Engineer: Which surface does the binder cover? The target is a bacterial pyridoxamine 5'-phosphate oxidase family protein.

Target: MLTDEVLQYIDRSVLCWLATVDGSGAPNVSPKEVFCAYGVSTVLVANIASPQSDRNLRGNPQVCLSFVDVFVQKGYKLKGTAEVVRPGDRRYPDLEAPLLSLTQGMFPIHSIFVVQVQTVEPIVAPSYRLKPGTTEATQIAGAMQTYGVQQSADQPQ

Starting 65-residue binder: GFVRIRIGGRDYLFEPTSGALLPASARDPNRARMLQNILLEAYSDPDADPELVAEYERMLAEALR

Structure prediction before any mutation:
Amino acid sequence: MLTDEVLQYIDRSVLCWLATVDGSGAPNVSPKEVFCAYGVSTVLVANIASPQSDRNLRGNPQVCLSFVDVFVQKGYKLKGTAEVVRPGDRRYPDLEAPLLSLTQGMFPIHSIFVVQVQTVEPIVAPSYRLKPGTTEATQIAGAMQTYGVQQSADQPQ
Amino acid sequence: GFVRIRIGGRDYLFEPTSGALLPASARDPNRARMLQNILLEAYSDPDADPELVAEYERMLAEALR
């Protein structure tokens, strides 16, 4: 069941990571850039350039999708099964439409992975539990220092 | 979305959720981000179509210009 918080992570993430396995059980982890929630327990993932992910899913439908905000240091793992849906399937136009809207139709989609989510597991930095005073704001500030970045405050119009 | 950040006295466009970092001068940053992420997908797959990769590399160079 995708809660409102999980839906916000799916909606706000630019990149998620899809784990699949081949016929020998060897894992593959592939970045995915075009995806969206679909109904109450489904995530659609566009396959734009991943023949290995496509091939793995045809042999074994088990998947994990992960979404992590590295500044907040929170996220989710979504585990379940995926079906590969190809052009020519009567469902394809309805599945494709929300994915194409994310790219304004600029990038052809070779197939769609329809992920039925069975398990949702949080990813949470331990300081939220172990260090009094930890907030998303303090984690963002710490991450900015760790990564050596600062927000540009003084740019003219 | 992107935030403008400063590293070593230079401005960049950074997207925290993906880790994408682009020159502040990128003319089409949303298109460049999408292309960069598609290329990350393709580069992570040894069987990705090399003609598709080359096409998207050319498009990324254009978006960064």
């Amino acid at each position: 069941m995708l809660t409102d918080e999980v839906l916000q992570y799916i909606d706000r993430s630019v990149l998620c990571w899809l784990a699949t396995v081949d016929g020998s059980g060897a894992p593959n982890v592939s970045p995915k850039e075009v995806f969206c929630a679909y109904g109450v327990s489904t995530v659609l993932v566009a396959n734009i350039a991943s023949p290995q992910s496509d091939r793995n899913l045809r042999g074994n439908p088990q998947v994990c999708l992960s979404f992590v905000d590295v500044f907040v240091q929170k996220g989710y793992k979504l585990k379940g099964t995926a079906e590969v849906v190809r052009p020519g399937d009567r469902r394809y136009p309805d599945l494709e439409a929300p994915l194409l809207s994310l790219t304004q139709g600029m990038f052809p989609i070779h197939s769609i992975f329809v992920v039925q989510v069975q398990t949702v597991e949080p990813i949470v930095a331990p300081s939220y539990r172990l260090k009094p005073g930890t907030t998303e704001a303090t984690q963002i500030a710490g991450a900015m220092q760790t990564y050596g970045v600062q927000q540009s405050a003084d740019q003219p119009q | 979305g992107f935030v403008r950040i400063r590293i070593g006295g230079r401005d960049y466009l950074f997207e925290p959720t993906s880790g994408a970092l682009l020159p502040a001068s990128a003319r089409d940053p949303n298109r460049a981000r999408m292309l960069q992420n598609i290329l990350l997908e393709a580069y992570s797959d040894p069987d990705a179509d090399p003609e598709l990769v080359a096409e998207y590399e050319r498009m990324l160079a254009e978006a960064l210009r």

Analyst: The binder's first helix lies across target P31 to E33, I48 to Q52, and F107. Its strands and a loop meet target V14, L15, F71 and V149 to S152. All structures and binding changes here are computed, and none is confirmed by measurement.

Engineer: Each round mutates the template, the best binder so far. Compared with the start, does V3F+I38V improve binding?

Analyst: Yes, predicted binding improves, making this the template. On the first strand, F3 reaches target Q151, where valine had no steady contact. The smaller V38, in the first helix, keeps target E33, I48 and F107. Binder R6 and D11 lose hydrogen bonds, and neither mutation can be credited alone.

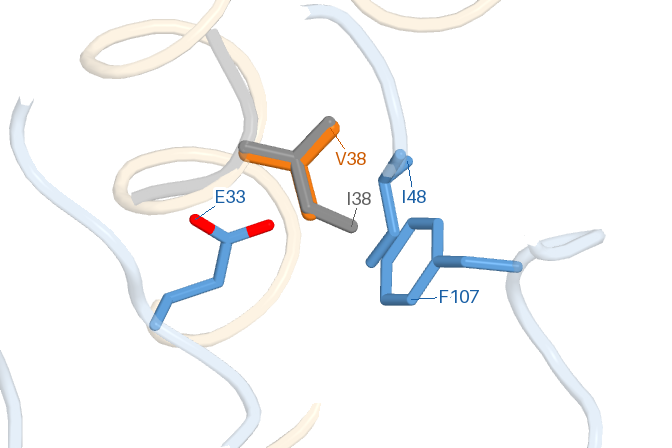
I38V beside target E33, I48 and F107, with the old side chain gray, the new one orange and target residues blue. Only one of the repeated predictions is pictured each time, with dashes for its possible hydrogen bonds; some don't hold up in repeat predictions, and the text doesn't count them.

Engineer: What is the expected outcome of R33M+Y56F?

Analyst: Probably improved binding, so both carry forward. Binder position 33 only grazes target V14 either way. In the second helix, F56 keeps target F107 and adds I48; shedding the hydroxyl may suit that hydrophobic patch.

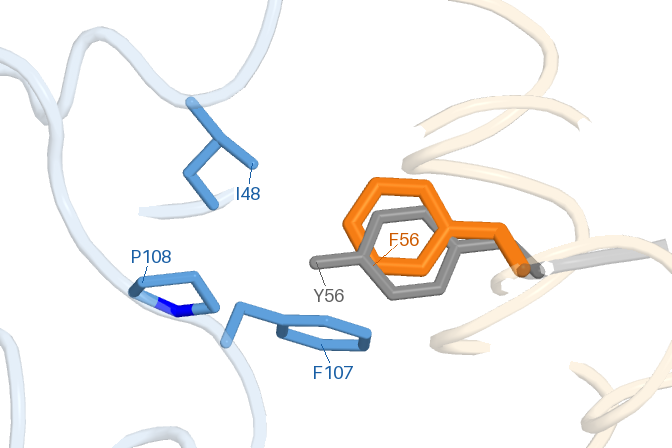
Y56F with target I48, F107 and P108.

Engineer: Does T17Q+P46G make it bind better?

Analyst: Yes, predicted binding goes up, and the template takes both loop mutations. T17 hardly reached the target, whereas the longer Q17 rests on V14 and hydrogen-bonds to D69 and the V70 backbone. Position 46 remains a glancing contact.

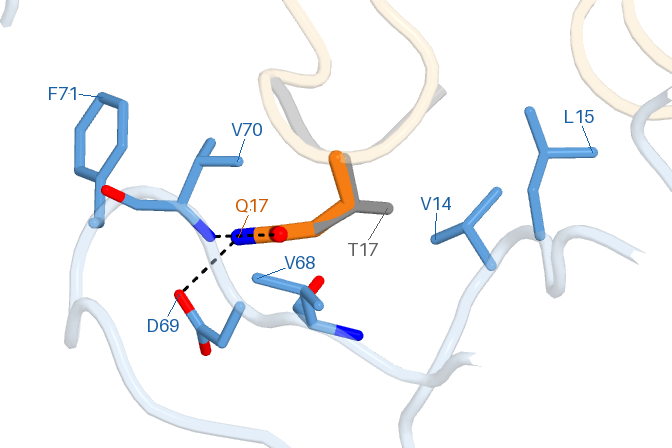
T17Q with target V14, L15 and V68 to F71.

Engineer: Does F2N+N37L disrupt association?

Analyst: No, modelled association is about the same, so the template stays. In the first helix, leucine gives up N37's hydrogen bond to target E33 but adds packing on V14, perhaps an even trade. Position 2 makes little contact with either side chain.

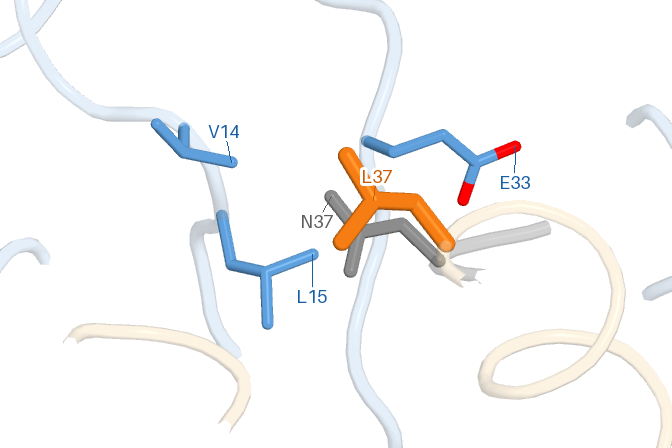
N37L with target V14, L15 and E33.

Engineer: Does M33F+L40M push affinity up or down?

Analyst: Neither, the prediction suggests. Both enlarge the first helix's footprint: F33 settles on target V14, and M40 adds L15 to leucine's P31 contact. Binder Q17 and N37 each lose a hydrogen bond, possibly offsetting that.

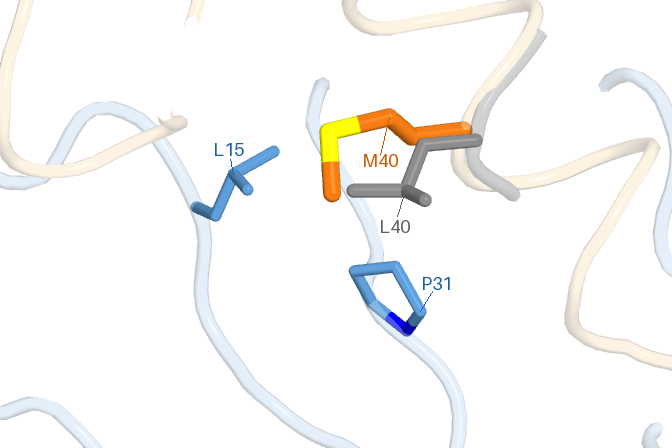
L40M with target L15 and P31.

Engineer: Does F2L+D45S weaken or strengthen binding?

Analyst: It weakens predicted binding. At the end of the first helix, D45 forms a salt bridge with target K32 and hydrogen-bonds to N28, S30, S53 and the Q52 and S53 backbone. Short, neutral serine loses that network, a likelier cause than L2, which gains packing on target Q155.

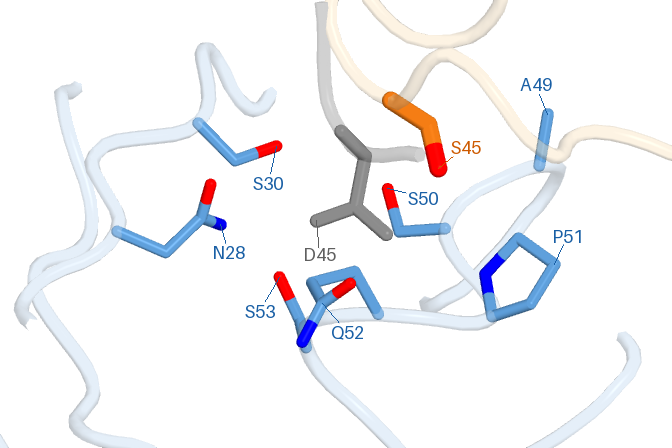
D45S with target N28, S30 and A49 to S53.

Engineer: Does E41Q+D45I improve on the template?

Analyst: No, predicted binding declines sharply. The binder has no reliable placement, so new contacts can't be read. In the template, E41 of the first helix hydrogen-bonds to target S50 and the I48 to S50 backbone. Backbone NH groups suit carboxylates, and removing both acids plausibly unmoors the helix.

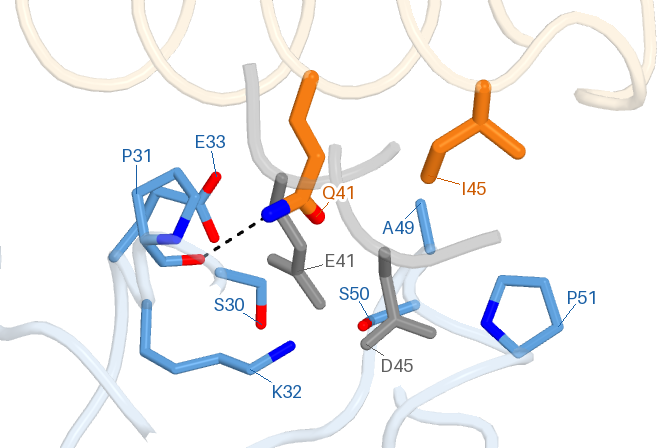
E41Q+D45I with target S30 to E33 and A49 to P51.

Engineer: What should I expect from F2W+D45G?

Analyst: Probably greatly diminished binding. W2 only brushes target Q151. Glycine has no side chain to replace D45's salt bridge and hydrogen bonds. Serine, isoleucine and glycine here all accompany losses, pointing to aspartate, though none is tested alone.

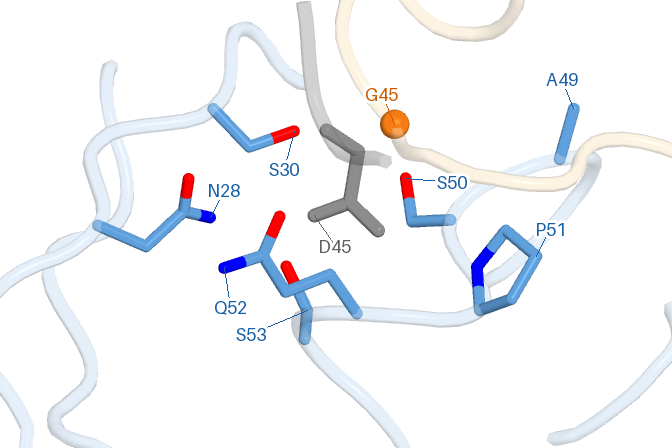
D45G with target N28, S30 and A49 to S53.

Engineer: Does R4Y+L40T bind any better?

Analyst: No, predicted binding stays about the same. On the first strand, Y4 exchanges a backbone hydrogen bond with target Q150 for packing on S152 and P156. T40 touches target P31 as leucine does, so that contact seems undemanding.

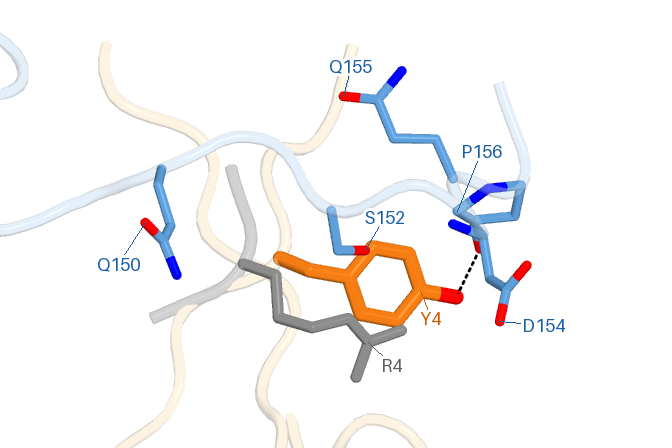
R4Y with target Q150, S152 and D154 to P156.

Engineer: Is association disrupted by F2Y+Q17G?

Analyst: No, it is predicted to be essentially unaffected. G17 loses the hydrogen bonds to target D69 and V70, while Y2 gains a backbone bond to Q155 and packs on P156. Either these cancel, or Q17 matters less than its contacts suggest.

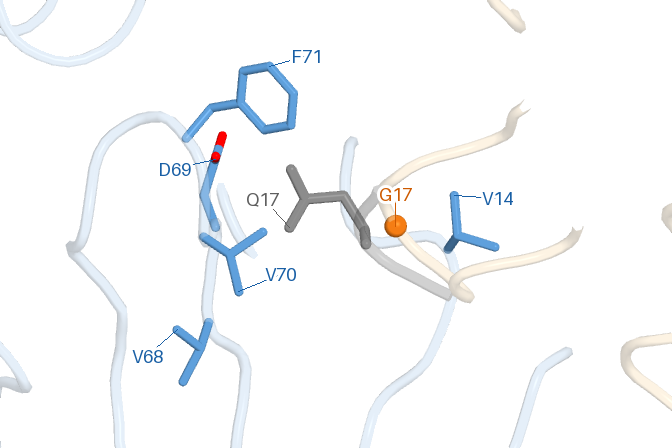
Q17G with target V14 and V68 to F71.

Engineer: Which way does E41A+A48Q move affinity?

Analyst: Far down, in the prediction. A41 touches only target P31, abandoning glutamate's hydrogen bonds along I48 to S50. The binder's loop position 48 goes from marginal contact to nothing steady. With D45 still present, this suggests E41 matters in its own right.

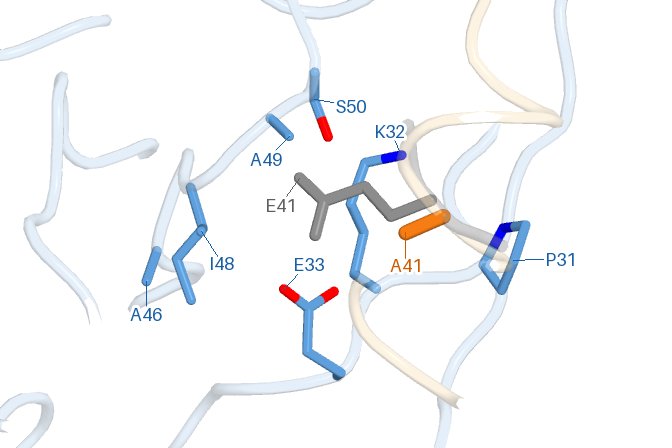
E41A with target P31 to E33, A46 and I48 to S50.

Engineer: Is binding weaker or stronger with F3M+F56Y?

Analyst: Neither; it is predicted to hold steady. The template's F3 lies against target F71, M144 and V149 to Q151, while methionine keeps only M144. Y56 drops target I48. The contacts don't explain why this costs so little.

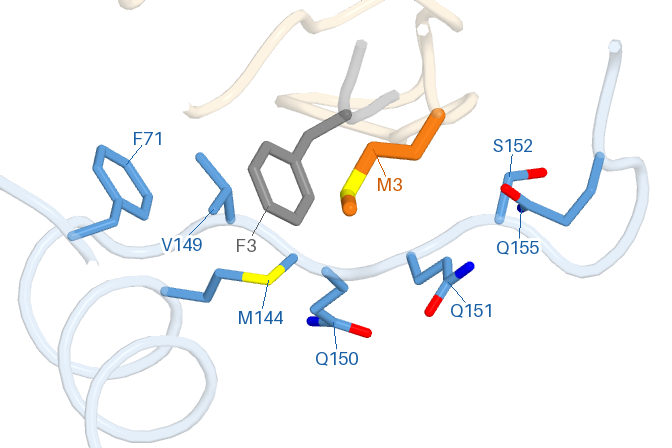
F3M with target F71, M144, V149 to S152 and Q155.

Engineer: Against the template, does E15W+V38R improve binding?

Analyst: No, predicted binding declines steeply. On the second strand, W15 packs on target V14 as glutamate does. R38 gains a salt bridge with target E33, but puts a long, charged side chain against hydrophobic I48 and F107. That mismatch may be the cost, although binder Q17 also loses contacts, so tryptophan could contribute.

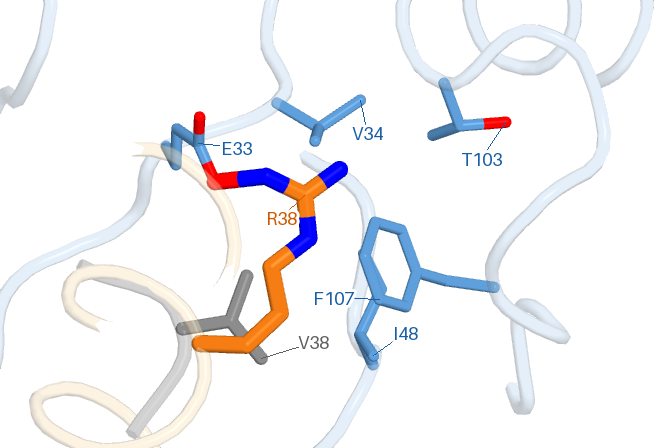
V38R with target E33, V34, I48, T103 and F107.

Engineer: What is the outlook for F2N+R4T?

Analyst: Probably unchanged binding. T4 keeps the backbone hydrogen bond with target Q150, and N2 forms one with S152. Main-chain pairing can accommodate many side chains, which may explain the tolerance.

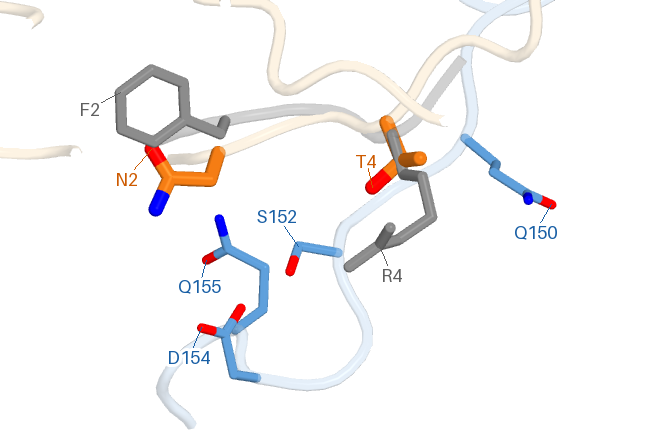
F2N+R4T with target Q150, S152, D154 and Q155.

Engineer: Does E15P+Q17S help it bind?

Analyst: No, it is predicted to bind worse. S17 swaps target D69 and V70 for hydrogen bonds to the R12 and V14 backbone. P15 still touches target V14, but binder P16 leaves F71 and S18 leaves L15. Since glycine is tolerated at 17, I suspect proline distorts the strand's end.

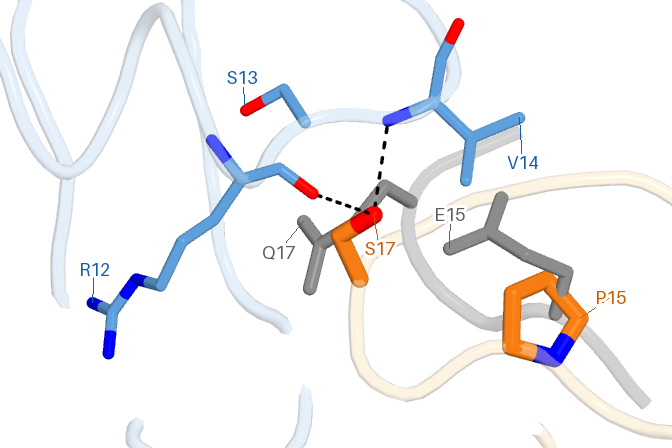
E15P+Q17S with target R12 to V14, the old binder laid onto the new pose.

Engineer: Does I5T+N30D disrupt association?

Analyst: No, predicted association is promoted, and this becomes the template. On the first strand, threonine keeps isoleucine's packing on target V149 and adds a hydrogen bond to the G148 backbone. Binder F14 also picks up target F71. Position 30, in the first helix, has no steady contact before or after, so T5 is the more visible explanation.

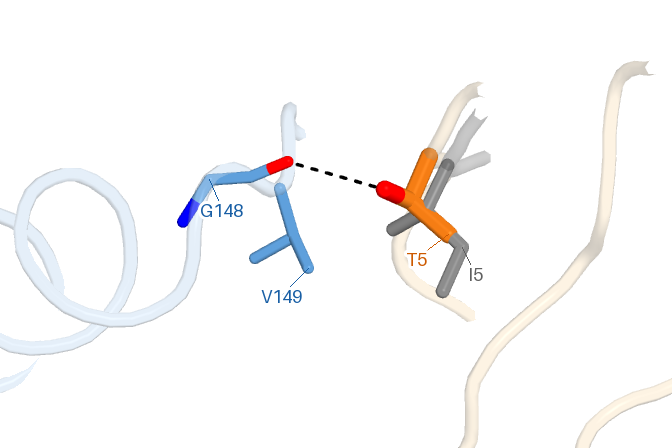
I5T with target G148 and V149.

Engineer: Does V38A+E57R send affinity up or down?

Analyst: Up, by prediction, so both are kept. A38 retains target F107, gives up side-chain packing on E33 and I48, and gains a backbone hydrogen bond to E33. Binder L52 now reaches target A49, so a smaller residue may let the helices settle closer. R57, in the second helix, has no steady contact, like the glutamate before it, though a charge effect is possible.

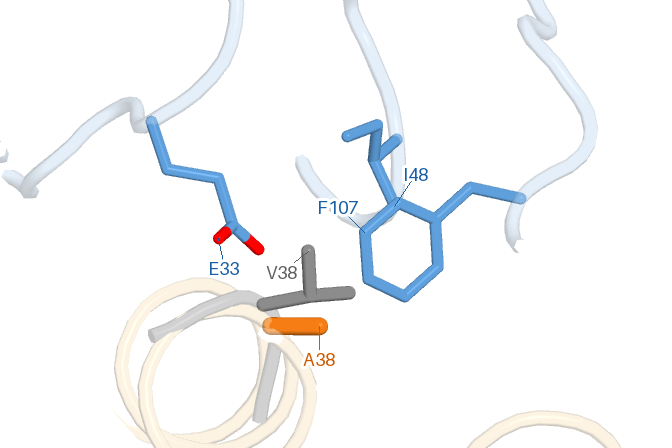
V38A with target E33, I48 and F107.

Engineer: Which design is best overall?

Analyst: That last template, predicted to bind far better than the start. It carries V3F+I5T+T17Q+N30D+R33M+I38A+P46G+Y56F+E57R.

Final sequence: GFFRTRIGGRDYLFEPQSGALLPASARDPDRAMMLQNALLEAYSDGDADPELVAEFRRMLAEALR

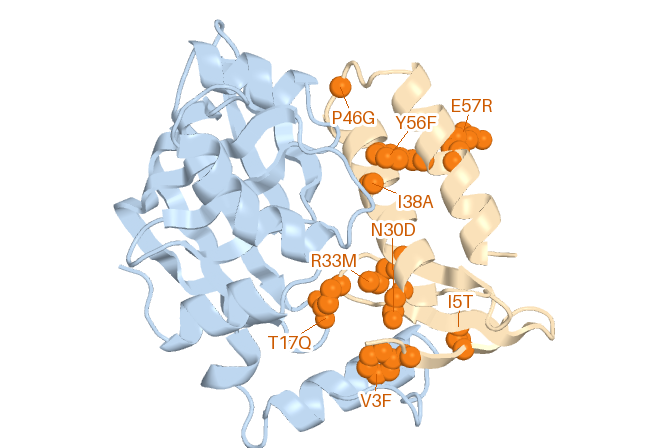
The final complex, target pale blue and binder pale orange, with side chains that differ from the start as orange spheres.

Engineer: What does this target want from a binder?

Analyst: Above all, the predictions favor two acids on the first helix: E41 against target I48 to S50, and D45 among target S30, K32, Q52 and S53. They favor a small residue at binder 38, with hydrophobic M34, L35 and F56 around target F107.

Binder F3, T5 and Q17 arrive with predicted gains, offering a ring near target F71, a hydroxyl for G148 and an amide for D69, though F3 and Q17 appear replaceable. Binder positions 2, 4, 33, 37 and 40 look tolerant. Since mutations come in pairs, individual preferences are inferences, but the predictions argue against removing either acid, placing arginine at 38 or, more tentatively, putting proline at 15.